# Shaping a minibinder against ComK

Our target is the competence protein ComK, from Bacillaceae.

Target sequence: MTIKADDKSFLVSFETAVLQPVRINNKIYTRVTNISGESTTIGKKPYDIVRQSCAYYGSTFQQAKQLSKDTLGNYLKLPIVVAHDYGNPFILIPLLSPKSDLNVWFSLKAIERLEASEGGCTVVLTNGAKITVNSSIVTLSKQVGFANLLNTHFLKRMSRLSHNEFITSRNQFFQKEFQD

Starting binder: MRRRRRRRRKMFELEQFFLFIVGLKSSGDGGGDPDDFDGPSSFVLEHAASIIKSITDDELDEVFRRFRRMFSEKELEEIKEDYEEALRYLKKL

Structure prediction before any mutation:
């Protein structure tokens, strides 16, 4: 298995589907799977990739977690908004506590569906790949449900910002009704 | 137009919703600190209540029929009990 030499440069993006821990010589690294189905190993722990990505995209992990708590409630394993592109959020979903060495992170948008399986759950990705985890389908359904609600709230939040500008523009266009 | 894709999508969403509702009563006991759990936010509860109001008896029957094919009788009984407990919790909030 080849580890990329420049692990400081890796950041998640909309191409990122899954971050899975792998143990190599008693150290925890990350197998990153893209939405294409291609995988590579990054010489950082999954949490370090997520934290550094939050920082790069203009927040901190703690700020992202607080937004999730404010939106969803005070839970320990909340999905987070890592970044957004013009209001389109990139949300990562943890299976365990964020700092756990065994934690797996899924991109919300990469998940097609969940299937119950013996001893856990199978996550079916949009690229057709299947990843079996030992968390139950009830646990995963909670995490995905939270992520979908976080996505919805984030979009409403961005819409509210634009609504103030839109309301102002609507007031200026009030003249069209008088001109008819 | 055929509504088969839209109908399949709706049933999948309802299955996920029922499992989500069952999961909302999680104790947070996976090694975390359960004292941080204050329950779902008002935003989450409003969403759940909205979906519950829209569910028809036929949709409910179909979801549990699908669950019989996915879960053992013991597991299904636990899901039913958890769902009913979650509904009582939502009614109190």

However plausible they look, all the structures and binding effects we discuss are computed, not measured.

## 1. Phe43 to Ile

We begin in the binder's second helix, changing Phe43 to Ile. The original ring rests against the target's Thr71, Leu149 and His153. Predicted binding is weaker. Isoleucine misses Leu149, the binder moves, and its Leu24 leaves the target's Phe146. The shorter side chain probably cannot span this patch.

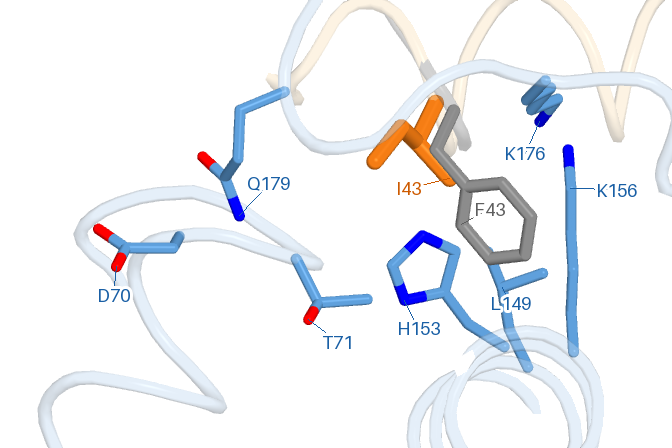
Phe43 to Ile, with the old side chain gray, the new one orange, and target residues including Thr71, Leu149 and His153 blue. Each close-up shows one of several predicted models, with close polar atoms joined by dashes; the discussion ignores those that don't recur across predictions.

## 2. Gly28 to Tyr

Next we change Gly28 to Tyr, at a loop position with no stable hold on the target. The variant ranks worse. Tyrosine finds no partner either, although binder Asp29 gains a salt bridge to target Lys77. The contacts don't explain the drop.

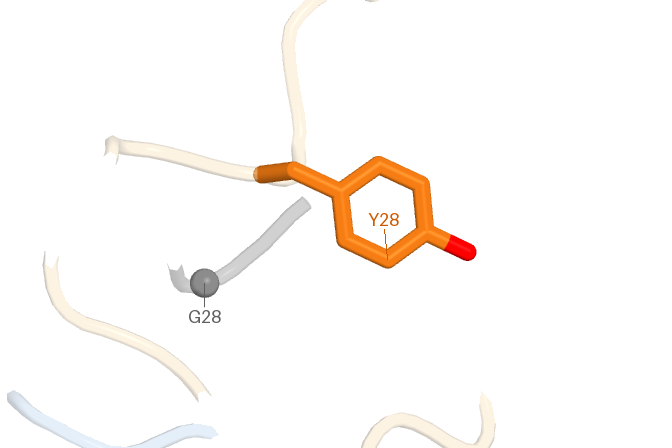
Gly28 to Tyr, with no target residue near enough to draw.

## 3. Phe12 to Tyr

In the first helix, binder Phe12 lies against target Arg113. What does Phe12 to Tyr do? Predicted affinity is higher, and this becomes the current lead. The ring stays on Arg113 and now adds a hydrogen bond to the backbone of target Leu114. Binder Arg9 also gains a salt bridge to target Glu112 and a hydrogen bond to its backbone. The added hydroxyl likely helps fasten the helix to this strand.

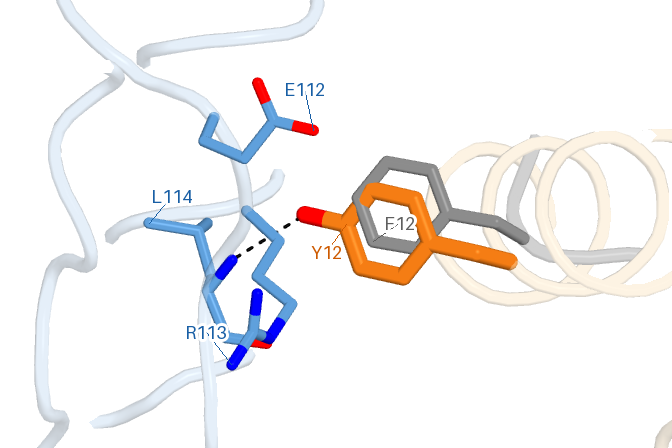
Phe12 to Tyr beside target Glu112, Arg113 and Leu114.

## 4. Arg9 to Tyr, Gly32 to Met, Phe37 to Ser, Pro40 to Thr

These substitutions come together. Beforehand, Arg9 pairs with the target's Glu112, while in the loop Gly32 grazes its Leu76, Phe37 leans on its Tyr75, and Pro40 brushes its Leu72 and Tyr75. Computed binding is about the same, so we keep the current lead. Of the new residues, only Thr40 engages, hydrogen bonding to Tyr75. Other loop hydrogen bonds form and break, and gains may simply offset losses.

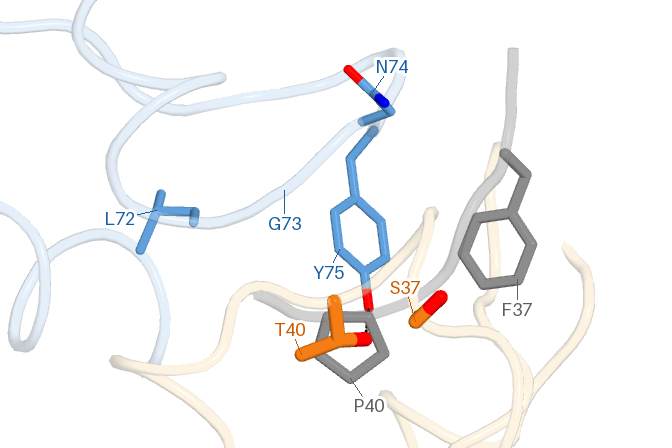
Pro40 to Thr and Phe37 to Ser near target Leu72, Asn74 and Tyr75.

## 5. His47 to Thr

Now take His47 to Thr, where the second helix meets target Leu149. The ranking hardly moves, and the current lead stands. Threonine still reaches Leu149, though some loop contacts lapse, suggesting that the histidine ring is dispensable.

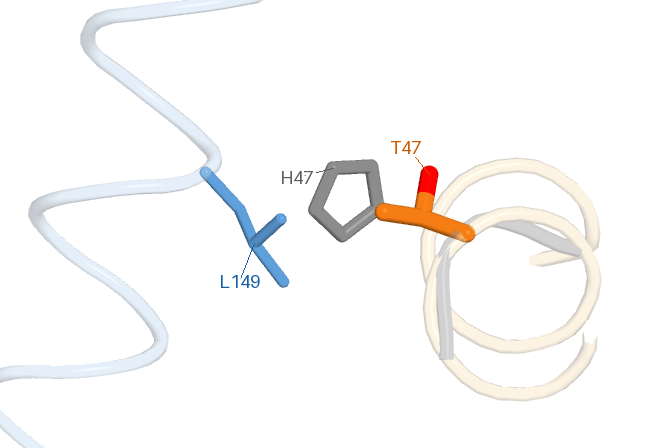
His47 to Thr next to target Leu149.

## 6. Phe20 to Met

Phe20, in the first helix, covers Lys142, Gly145, Phe146 and Leu149 on a target helix. With Phe20 to Met, computed binding goes down. Methionine loses Phe146, and new contacts elsewhere don't compensate. A broad, flat ring probably fills the space over the glycine better than a flexible chain.

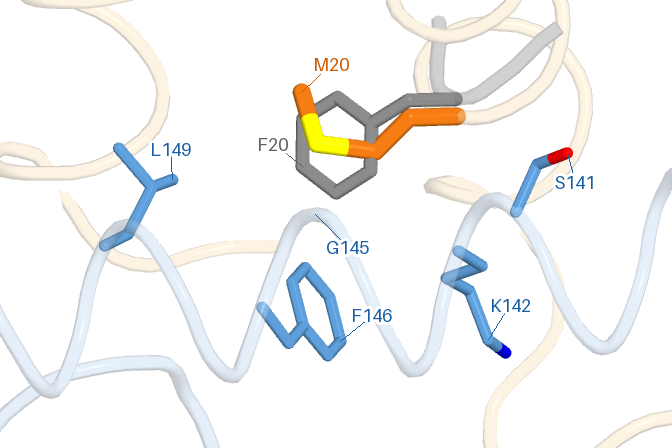
Phe20 to Met facing target Lys142, Gly145, Phe146 and Leu149.

## 7. Asp33 to Tyr, Asp36 to Tyr, Phe37 to Trp, Val44 to Glu

In the loop, Asp33 skims the target's Leu76, Asp36 hydrogen bonds through its backbone to target Asn74, and Phe37 meets target Tyr75. In the second helix, Val44 nestles among target Leu72, Phe146 and Leu149. With all four replaced, the variant is expected to be a far weaker binder, and it cannot be placed reliably on the target. Burying glutamate's charge in a greasy patch is a plausible cause, but we can't separate the substitutions.

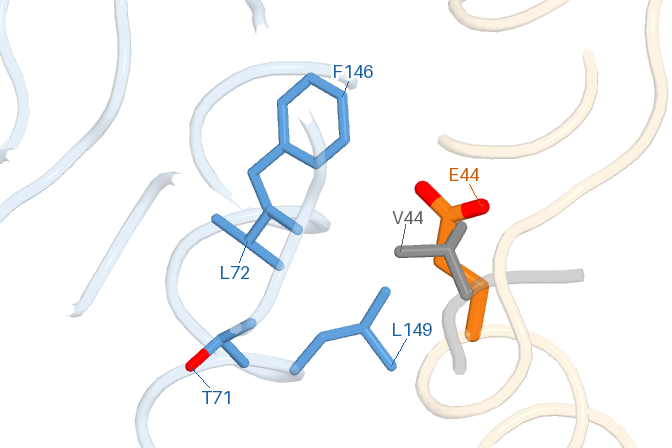
Val44 to Glu with target Leu72, Phe146 and Leu149.

## 8. Leu19 to Asn, Asp33 to Glu, Pro40 to Val, Val44 to Leu

Here Leu19, in the first helix, starts out against target Ile137. Asp33 and Pro40 make only glancing contacts, and Val44 occupies its hydrophobic patch. Predicted affinity is far lower, again with no trustworthy bound arrangement. Polar asparagine may suit Ile137 poorly, or leucine may crowd the valine's site; neither is tested alone.

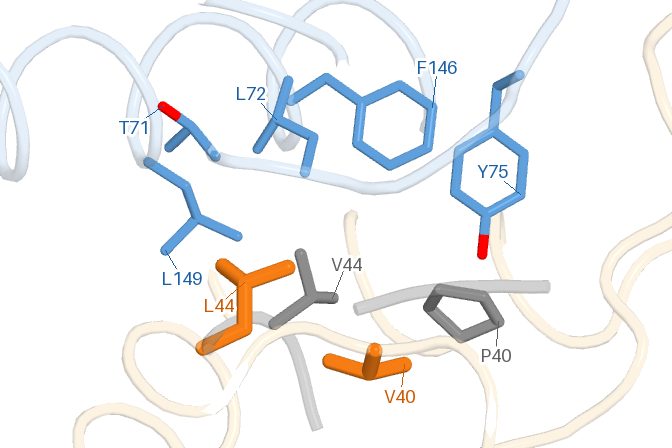
Val44 to Leu and Pro40 to Val with target Leu72, Tyr75, Phe146 and Leu149.

## 9. Gly23 to Ala, His47 to Thr, Ala48 to Met, Met70 to Gln

These positions span three binder helices. Gly23 just reaches target Val138 and Lys142, His47 touches target Leu149, Ala48 has no regular partner, and Met70 grazes target Ala116 and Ile137. Predicted binding is stronger, and we carry all four substitutions forward.

Ala23 now sits against Val138 and Lys142, Thr47 keeps Leu149, and neither Met48 nor Gln70 holds the target. The binder settles differently, giving up some loop contacts while its Lys10 meets target Phe178 and its Glu13 and Leu14 meet target Phe174. Alanine may fill a gap and steady the helix, but the credit belongs to the group.

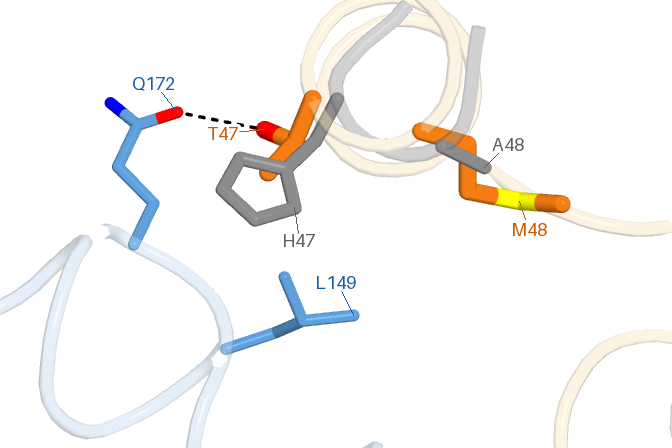
His47 to Thr and Ala48 to Met near target Leu149 and Gln172.

## 10. Phe20 to Met

We revisit Phe20 to Met in the current lead, where the ring also touches target Phe173. The variant ranks worse. Methionine reaches neither Phe146 nor Phe173 on the target, and the binder's Tyr12 and Gln16 lose their hydrogen bonds. In both backgrounds, aromatic packing seems to matter.

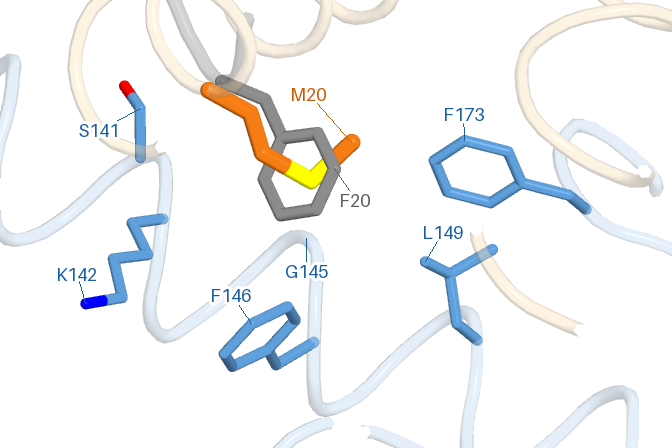
Phe20 to Met among target Lys142, Phe146, Leu149 and Phe173.

## 11. Gly28 to Tyr

We also revisit Gly28 to Tyr, with the glycine still free of lasting target contacts. Computed binding goes down sharply. Tyrosine gains nothing, the binder repositions, and its Arg9, Lys10 and Tyr12 lose interactions. Perhaps the loop needs glycine's backbone freedom, which would fit the earlier result too.

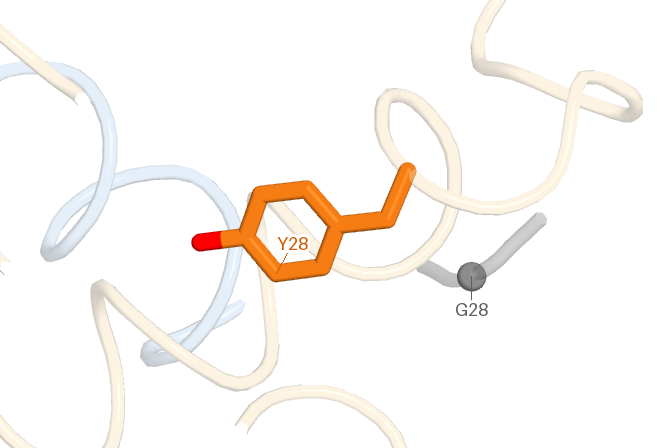
Gly28 to Tyr, with the old binder overlaid on the new placement and no target residue close enough to show.

## 12. Ser41 to Pro

Consider Ser41 to Pro, just before the second helix. Serine touches target Leu72 and hydrogen bonds to the backbone there and at target Thr71. Predicted affinity is lower. Proline rests on target Leu72 and Gly73, but those bonds vanish, along with some first-helix contacts. The likely reason is that proline has neither a hydroxyl nor a backbone NH to donate.

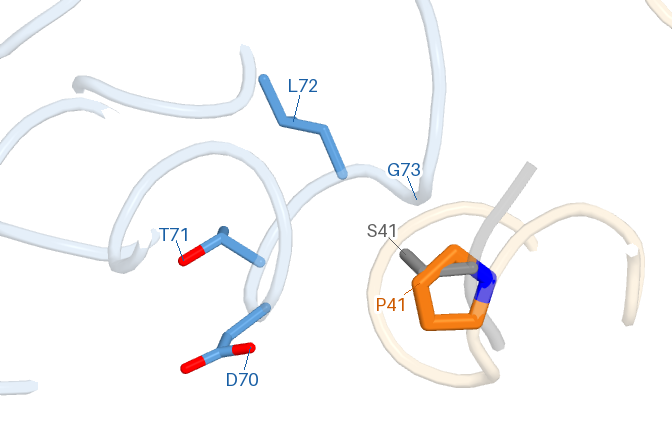
Ser41 to Pro beside target Thr71, Leu72 and Gly73.

## 13. Arg9 to Met

Arg9 now bonds to both Glu112 and Gln175 of the target. When we change Arg9 to Met, predicted binding is much weaker. Methionine holds neither, the binder shifts, and its Lys10 and Tyr12 lose interactions. Arginine appears to anchor this end of the helix. Its removal was tolerated in variant 4, but on an earlier design and with loop changes that may have compensated.

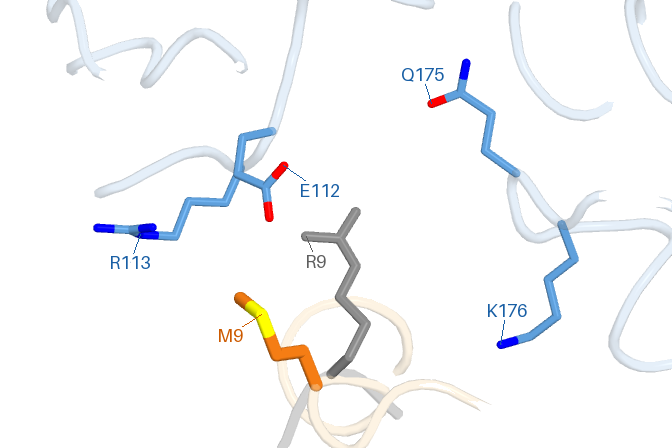
Arg9 to Met near target Glu112, Arg113 and Gln175.

## 14. Glu13 to Ile

One helical turn along, binder Glu13 lies across target Phe174 and Phe178. What about Glu13 to Ile? It ranks far worse. Although more hydrophobic, isoleucine makes no lasting contact, while binder Arg9 loses its bond to the target backbone and binder Phe20 leaves target Phe173. A short, branched side chain may fit these rings poorly.

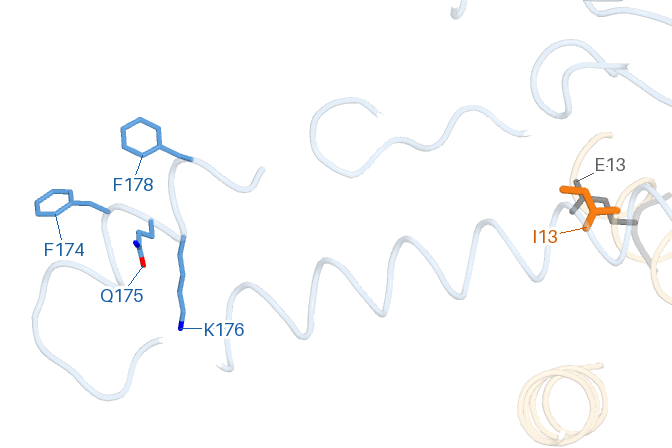
Glu13 to Ile with target Phe174 and Phe178.

## 15. Glu13 to Gln

Glu13 to Gln keeps the shape that lies on those target rings but removes the charge. We expect a weaker binder, with a smaller drop than for isoleucine. Glutamine retains Phe174 but not Phe178, and neighboring binder residues lose contacts. So shape and charge probably both contribute, though we see no salt bridge from Glu13 to the target.

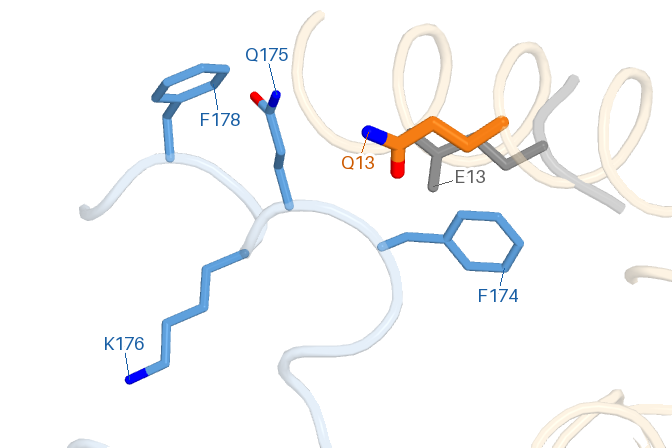
Glu13 to Gln with target Phe174 and Phe178.

## 16. Val44 to Ala

Val44 to Ala trims a side chain seated against target Leu72 and Leu149. Computed binding goes down. Alanine only brushes them, the binder moves, and its Arg9, Lys10 and Tyr12 lose interactions. Valine's bulk likely helps seat the whole binder.

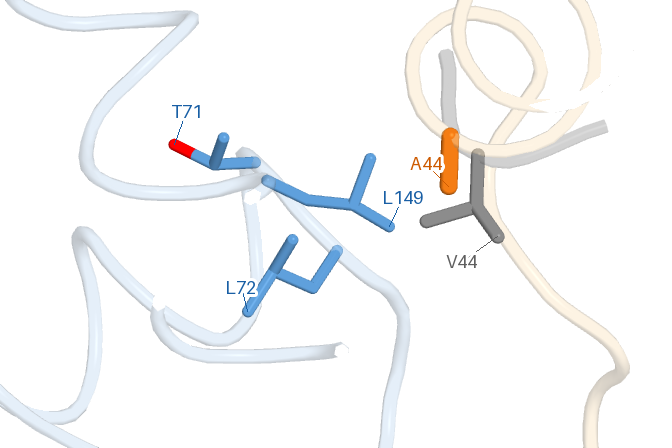
Val44 to Ala near target Thr71, Leu72 and Leu149.

## What ComK wants from a binder

Our best design is variant 9, carrying Phe12 to Tyr, Gly23 to Ala, His47 to Thr, Ala48 to Met and Met70 to Gln. It ranks far better than the start, with a confidently predicted interface.

Final binder: MRRRRRRRRKMYELEQFFLFIVALKSSGDGGGDPDDFDGPSSFVLETMASIIKSITDDELDEVFRRFRRQFSEKELEEIKEDYEEALRYLKKL

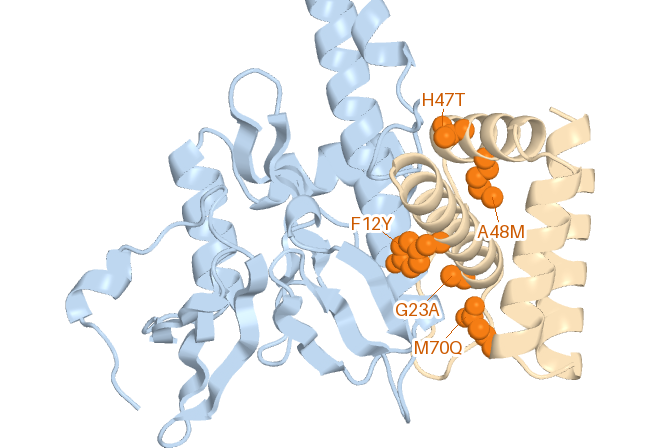
The final complex, with the target pale blue, the binder pale orange and the substituted side chains as orange spheres.

The predictions favor a hydrophobic center: aromatic rings at binder positions 20 and 43, and valine at 44, gathered around target Leu149. The binder's Leu19, Ala23 and Leu24 extend that surface, while position 47 accepts histidine or threonine.

At the edges, they favor specific polar groups on the binder: Arg9 and Tyr12 for the target's strand, Glu13 against its Phe174 and Phe178, and Ser41 for its backbone at Thr71 and Leu72. Keep glycine at binder position 28, avoid shrinking the central side chains, be wary of burying charge among them, and don't assume that a greasier residue can replace a well-placed polar one.